Editing a helical minibinder against a polyketide cyclase family protein

A tryptophan, with its broad indole ring, was the most distinctive residue of this site. It sat on a target helix among aliphatic and basic side chains, and leucines and valines on nearby strands extended the surface. The target was a polyketide cyclase/dehydrase/lipid transport protein from Pseudonocardiaceae, possibly a single domain of it, and the binder had 92 residues.

Target sequence: MRLSTDLAAAPEDVWRHVTSFAGINDELRPLLSMTVPPALRGRAALDAAAPAVPVRLGRSVLLLFGVLPVECDDIGLVEFEPPHRFLERSRMLTADVWEHERTVAPLPAGHCRVTDRVRFHARFPPAGLVLGWTVPRLFRHRHARLAARFGRSPAVS

Starting binder sequence: NDEEEEDEEIFARIMKEFKKVLEKMLKNLSPSDKAFARKVKRLLKKDPKKGARLLQKASKTSNPDMRRAVPLISRMYIVRQLFKFFERARRR

This is the structural model for those sequences.
């Protein structure tokens, strides 16, 4: 899965938002929320002193509508290139491989492009069908939330 | 439209696979345990928070078939909520 959205905001502002759990949860709401891994409490975002990669950030629980645990995301960060790129490699209850790359690339007029690339391997066939259907729609929702927050940059064909 | 038809086919296929496994687990339950499982499923549709609390209680039962059925009931509910949420988003 690959998805891009052009935002009418500075790449640095978008990067700060999308690398914080508050920002991630703003993208996911109202459908899902993620708990902050215990090791990151008090630091709801990656700080300016980026950790040496690869690193395990810990376990986050995904909650449906803020109440029902639906997944556990054992978050790993394998590449971290602030202020414009990260590569997550995680393990989940339904997927033994979850890879998520996000880039925030500058555009003219101080705008930016957010690109998500996701690859996964489901642990069993029904999970594969659910993830294959859900993931593209979830990221479309996340990008719509970003666009609502930061504004869409004018489209260029 | 074509996307709506594809989504409905995928949803039906997913639910069919979960239903097959669930039916095998439920046939060994007593009538009262079957009724409780149906009550949990109903509440997850109408009042998700109350349904989720009952589902959590069901996972702590001593009945091993009920304990195995709880994750499947939860997954079926989750898939239904995801489908409903994204269907509403697509139609907007």
């Amino acid at each position: 899965m690959r998805l891009s959205t052009d935002l009418a905001a500075a790449p640095e502002d978008v990067w700060r938002h999308v690398t914080s759990f508050a920002g991630i949860n703003d993208e996911l709401r109202p459908l899902l929320s993620m708990t902050v891994p215990p090791a990151l409490r008090g630091r709801a975002a990656l700080d300016a002193a980026a950790p040496a990669v690869p690193v395990r950030l810990g376990r986050s629980v995904l909650l449906l509508f803020g109440v029902l645990p639906v997944e556990c995301d054992d978050i790993g960060l394998v590449e971290f290139e602030p202020p414009h790129r990260f590569l997550e490699r995680s393990r989940m209850l339904t997927a033994d491989v979850w890879e998520h790359e996000r880039t925030v690339a500058p555009l003219p007029a101080g705008h930016c492009r957010v690109t998500d690339r996701v690859r996964f391997h489901a642990r069993f066939p029904p999970a594969g069908l659910v993830l294959g259907w859900t993931v593209p729609r979830l990221f479309r929702h996340r990008h719509a939330r970003l666009a609502a927050r930061f504004g869409r940059s004018p489209a260029v064909s | 439209n074509d996307e709506e038809e594809e989504d409905e086919e995928i949803f039906a296929r997913i639910m069919k696979e979960f239903k097959k496994v669930l039916e095998k687990m439920l046939k060994n339950l007593s009538p009262s345990d079957k009724a409780f499982a149906r009550k949990v499923k109903r509440l997850l549709k109408k009042d998700p928070k109350k349904g989720a609390r009952l589902l959590q209680k069901a996972s702590k039962t001593s009945n091993p078939d009920m304990r195995r059925a709880v994750p499947l009931i939860s997954r079926m509910y989750i898939v239904r909520q995801l489908f409903k949420f994204f269907e509403r988003a697509r139609r907007r």

All structures and binding outcomes described here came from computation, and none was measured. Each mutant was made from, and compared with, the best design up to that point, called the parent sequence.

At the start, the binder's first and fourth helices flanked the target's Trp133. The first ran from the target's Arg137 and Arg140 toward its Pro126, while the third and fourth met the strand region around its Leu68.

1. With Leu82 to Asn and Phe83 to Leu introduced, the binder's predicted affinity fell sharply. Both positions lay on the fourth helix, where Leu82 had rested against the target's Leu31 and Phe83 against its Trp133. The mutant could not be placed reliably on the target. A polar amide in a greasy spot and the loss of a ring beside the indole were both plausible costs, but their effects could not be separated. Neither edit was kept.

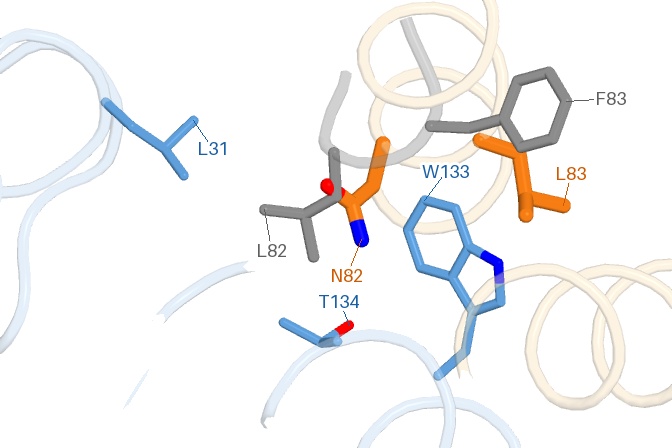
Leu82 to Asn and Phe83 to Leu, laid onto the parent's pose near the target's Leu31, Trp133 and Thr134, with old side chains gray, new ones orange and target residues blue. The close-ups each come from a single predicted structure, whose polar contacts are dashed; the discussion ignores those that don't recur across predictions.

2. Leu82 to Ile with Phe86 to Lys was predicted to bind far more loosely than the parent sequence. Phe86, on the fourth helix, had lain among the target's Leu31, Trp133, Arg137 and Leu138, and again no dependable pose emerged. Lysine may have been repelled by that arginine, or the β-branched isoleucine may have fitted poorly where leucine had met the target's Leu31. Both edits were dropped.

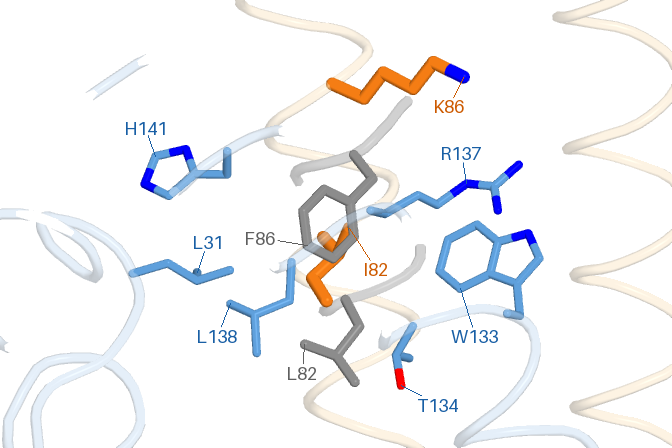
Leu82 to Ile and Phe86 to Lys, with the target's Leu31, Trp133, Arg137 and Leu138.

3. Once Ile14 to Leu and Phe86 to Tyr were built in, the target was expected to find the binder a much looser partner. Ile14, on the first helix, had touched the target's Leu129 and Val130. Although both edits were conservative, the mutant's position on the target was uncertain, leaving no contacts to explain the result. A reshaped aliphatic side chain or an added hydroxyl on a rigid ring might have upset a close fit. The parent sequence stood.

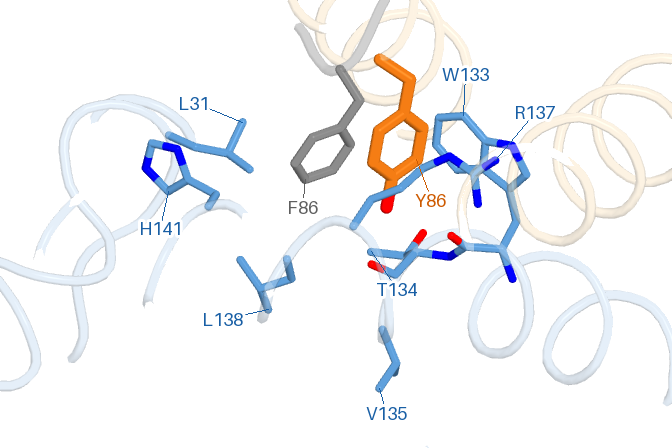
Phe86 to Tyr, laid onto the parent's pose, with the target's Leu31, Trp133, Arg137, Leu138 and His141.

4. Against the parent sequence, Ile10 to Gln lowered the predicted affinity. This first-helix position leaned on the target's Trp133 both before and after the edit. In the mutant, the binder's Ile14 also reached the indole and its Phe18 reached the target's Val130, while its Asp7 stopped lying against the ring. Despite the added contacts, a polar amide was probably a poorer cover for tryptophan than a hydrocarbon, and Ile10 stayed.

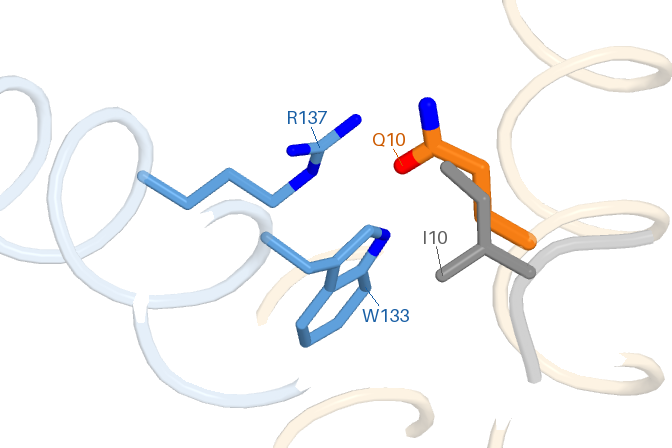
Ile10 to Gln, beside the target's Trp133 and Arg137.

5. With Gln81 to Val in place, the parent sequence was about matched in predicted binding. Valine touched the target's Leu64 and Phe65 from the fourth helix, just as glutamine had. The position appeared to accept either polar or nonpolar character, so the edit was not carried forward.

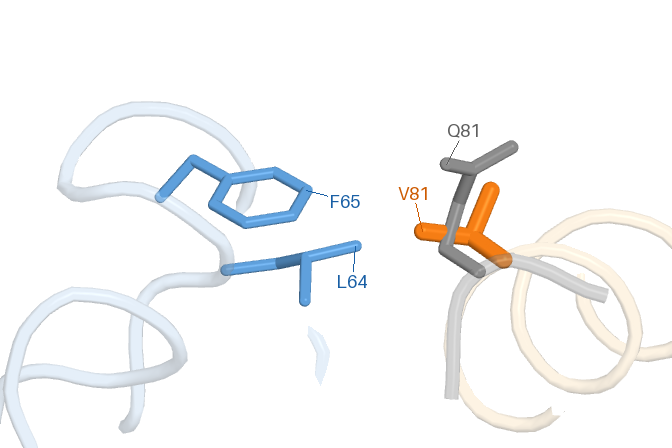
Gln81 to Val, with the target's Leu64 and Phe65.

6. With Lys49 to Arg and Val79 to Leu introduced, the computed affinity held roughly steady. On the third helix, Lys49 had lain against the target's Val67, whereas arginine lay against its Phe65 and hydrogen-bonded to that residue's backbone. On the fourth, Leu79 kept valine's contact with the target's Val130, and Tyr77 picked up the target's Leu64. The new contacts brought no evident net gain, and neither edit was retained.

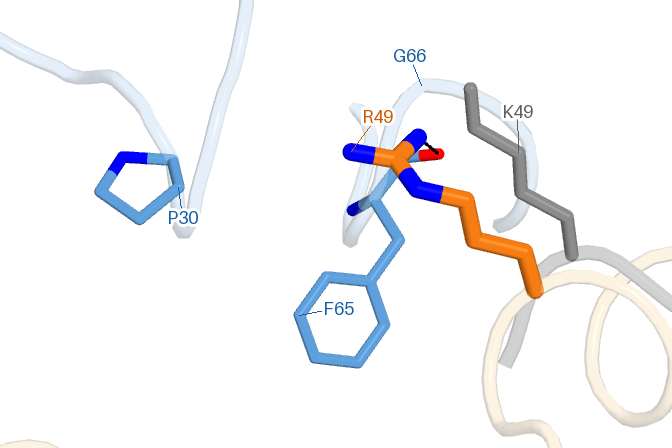
Lys49 to Arg, with the parent laid onto the new pose, near the target's Pro30, Phe65 and Gly66.

7. Asp7 to Lys came out as a probable weaker binder than the parent sequence. From the first helix, Asp7 had formed a salt bridge with the target's Arg137 while touching and hydrogen-bonding to its Trp133. The mutant had no trustworthy pose, but the likely trouble was a positive charge facing arginine where a hydrogen-bond acceptor had been. The edit was discarded.

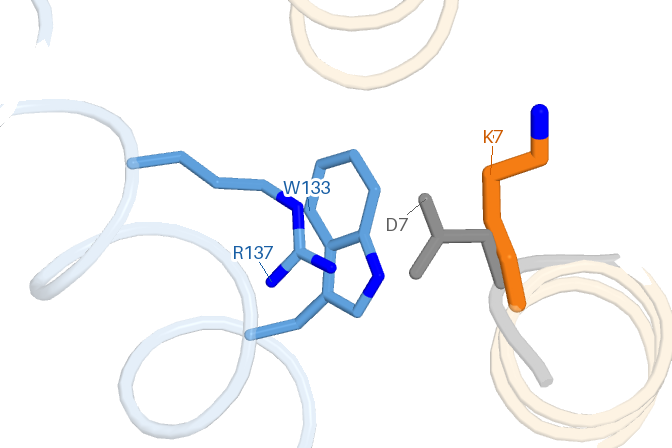
Asp7 to Lys, with the target's Trp133 and Arg137.

8. Given Asp7 to Asn and Glu17 to Met, the binder was predicted to be a tighter partner for the target. Asn7 stayed against the target's Trp133, kept the hydrogen bond to it, and replaced the salt bridge to Arg137 with a hydrogen bond. Farther along the first helix, Glu17 had made no persistent contact, but methionine settled against the target's Pro125, Pro126 and Leu129. Covering that nonpolar patch was an attractive explanation, though the pairing left the credit open. This mutant became the parent sequence.

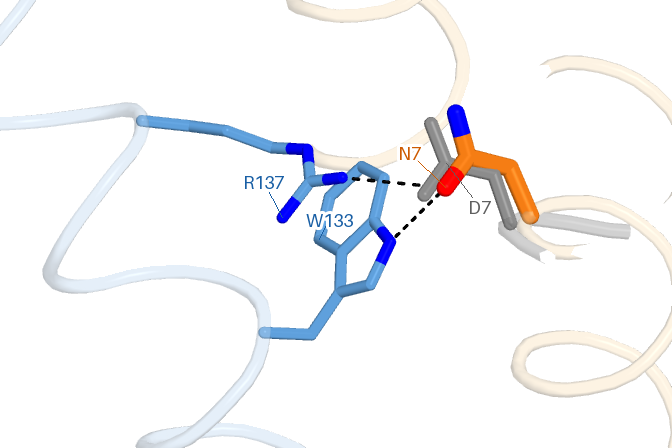
Asp7 to Asn, with the target's Trp133 and Arg137.

9. Relative to the new parent sequence, Phe85 to Trp reduced the computed affinity. Tryptophan kept this fourth-helix position's contacts with the target's Pro30, Leu31 and His141 and added its Phe65, but the binder's Met17 lost touch with the target's Leu129. The larger ring may have nudged the binder at the expense of the first helix. Phe85 was retained.

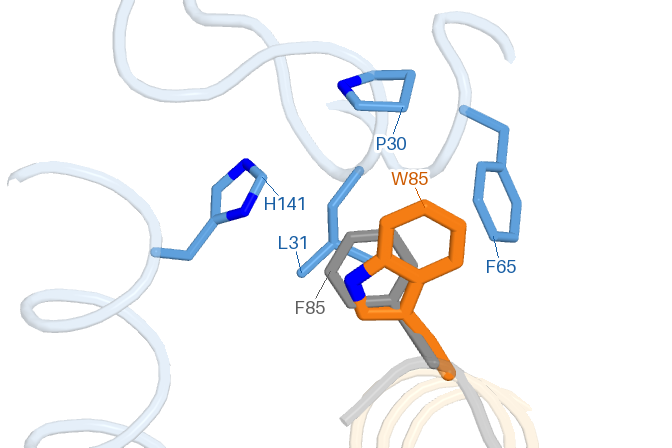
Phe85 to Trp, among the target's Pro30, Leu31, Phe65 and His141.

10. When Met17 to Ser was tried, the parent sequence remained by far the better predicted binder. Methionine had spanned the target's Pro125, Pro126 and Leu129, while serine only grazed Pro126. A new contact between the binder's Phe18 and the target's Val130 did not compensate. This single edit suggested that the patch rewarded a long nonpolar side chain, and Met17 stayed.

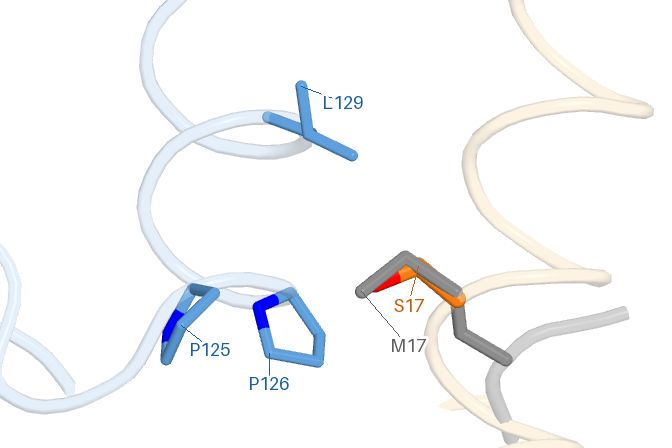
Met17 to Ser, with the target's Pro125, Pro126 and Leu129.

11. With Phe36 to Gln and Phe86 to Gln introduced, the predicted affinity rose. Position 36, on the second helix, had no lasting target contact in either form. Gln86 gave up the ring's contacts with the target's Leu31, Trp133 and Leu138, stayed against Arg137 and hydrogen-bonded to Arg140. The binder also shifted. Its Phe11 and Ile14 came against the target's Trp133, and its Asn7 exchanged a packing contact with that residue for a backbone hydrogen bond. Its Met17 left the target's Leu129, and its Phe18 left the target's Pro126. A neutral, flexible amide may have suited the arginines better than the lysine or rings tried earlier, although an indirect effect of Gln36 could not be excluded. Both edits were carried forward.

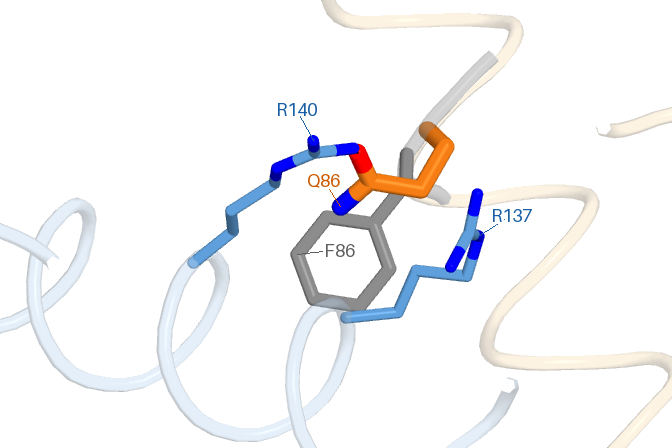
Phe86 to Gln, with the parent laid onto the new pose, beside the target's Arg137 and Arg140.

12. Glu3 to Ala was predicted to be practically indistinguishable from the parent sequence. In the starting design, this first-helix glutamate had formed salt bridges with the target's Arg137 and Arg140, but by now it had no stable contact, and alanine made none either. The binder's Arg13 lost its contact with the target's Leu129 at no apparent cost. The edit was not adopted.

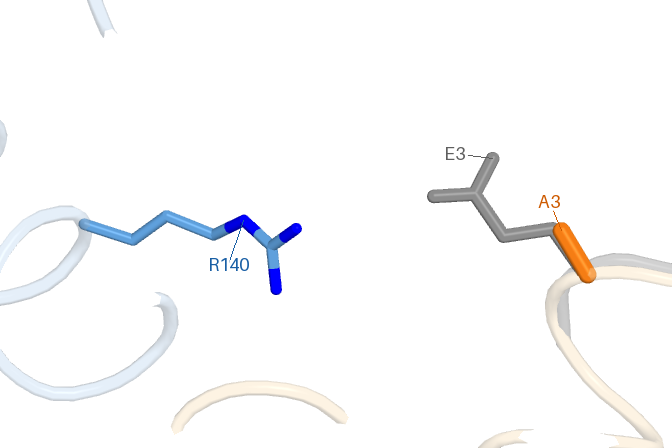
Glu3 to Ala, with the target's Arg140.

13. With Asn7 to Asp engineered in, the target was expected to find the binder a tighter partner. Asparagine had hydrogen-bonded to the target's Trp133 and Arg137. Aspartate kept only the backbone hydrogen bond to Trp133 but restored the salt bridge with Arg137, and the binder's Arg53 gained a contact with the target's Val67. Because the side chains were nearly the same shape, charge was the likely advantage, which also pointed to Met17 as the source of the gain in mutant 8. This mutant became the parent sequence.

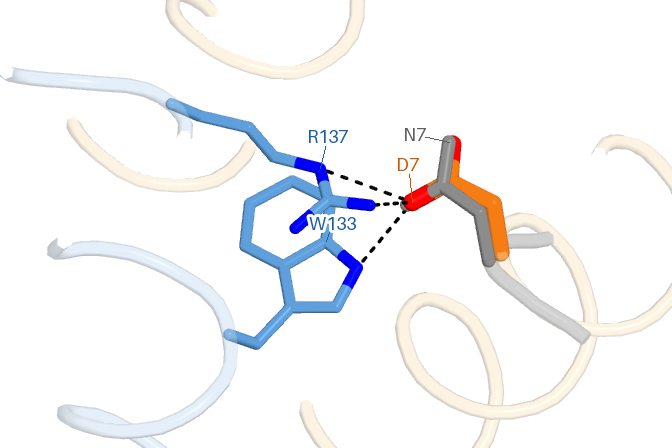
Asn7 to Asp, with the target's Trp133 and Arg137.

14. Taking that parent sequence as the baseline, Asp7 to Asn with Leu72 to Thr lowered the modelled affinity. The salt bridge to the target's Arg137 became a hydrogen bond again, while position 72, on the fourth helix, had no regular target contact before or after. The binder's Arg53 and Gln56 both let go of the target's Val67, though its Ile78 reached the target's Leu32. The result agreed with a preference for aspartate, but threonine may have contributed. Neither edit was kept.

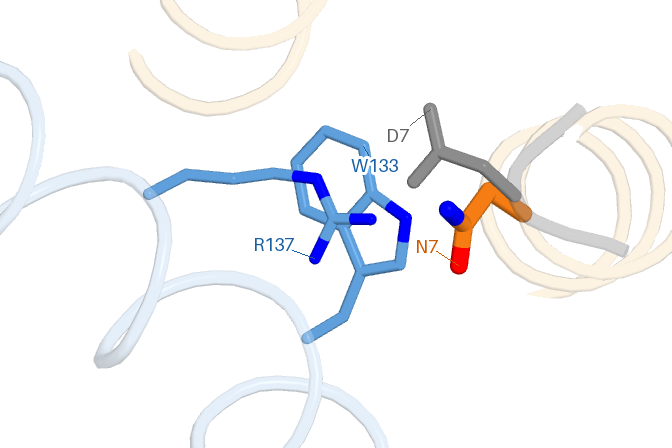
Asp7 to Asn, beside the target's Trp133 and Arg137.

15. After Phe18 to Tyr and Ile78 to Leu, the parent sequence was predicted to be much the better binder. On the first helix, Tyr18 touched the target's Val130 as phenylalanine had. On the fourth, Leu78 abandoned the target's Val70 for its Leu31 and Leu32. The binder's Ala52 and Leu82 also gained contacts, with the target's Leu68 and Leu31 respectively. The contacts did not readily explain so large a drop, though losing Val70 or placing a hydroxyl in nonpolar surroundings could have mattered. Both edits were dropped.

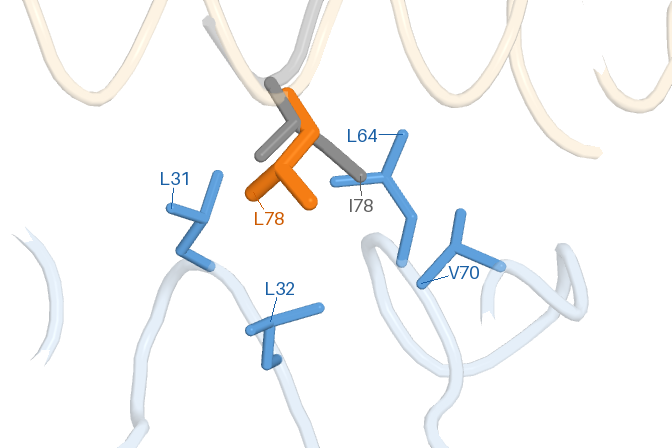
Ile78 to Leu, among the target's Leu31, Leu32, Leu64 and Val70.

The best design overall was mutant 13, which differed from the start by Glu17 to Met, Phe36 to Gln and Phe86 to Gln, with Asp7 restored. It was predicted to bind far better than the starting design, and its interface was modelled with confidence.

Final binder sequence: NDEEEEDEEIFARIMKMFKKVLEKMLKNLSPSDKAQARKVKRLLKKDPKKGARLLQKASKTSNPDMRRAVPLISRMYIVRQLFKFQERARRR

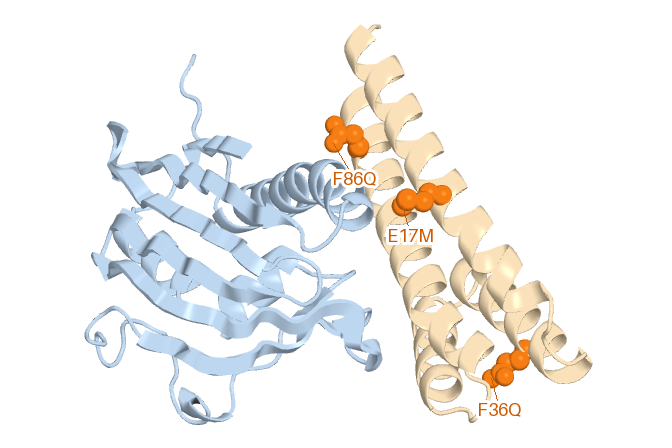
The whole final complex, with the target pale blue, the binder pale orange and the side chains that differ from the start as orange spheres.

The predictions favored a binder that enclosed the target's Trp133 in nonpolar side chains, supplied here by Ile10, Phe11, Ile14, Val79, Leu82 and Phe83. The clearest preferences were for an acid at binder position 7 facing the target's Arg137, a hydrophobic residue at 10, a long nonpolar one at 17 over the target's Pro126, and phenylalanine rather than tryptophan at 85 beside the target's His141. Glutamine at 86, next to the target's arginines, was favored in company with Gln36. The binder's Gln56 and Arg75 added hydrogen bonds to the backbone of the target's Val67 and Val70, and positions 3, 49, 79 and 81 tolerated the edits tried.

The predictions argued against lysine facing the target's Arg137 and against the polar replacements at binder positions 10 and 17. They also suggested caution at Ile14, Phe18, Ile78, Leu82 and Phe83, where even conservative edits accompanied large predicted losses, though always in pairs.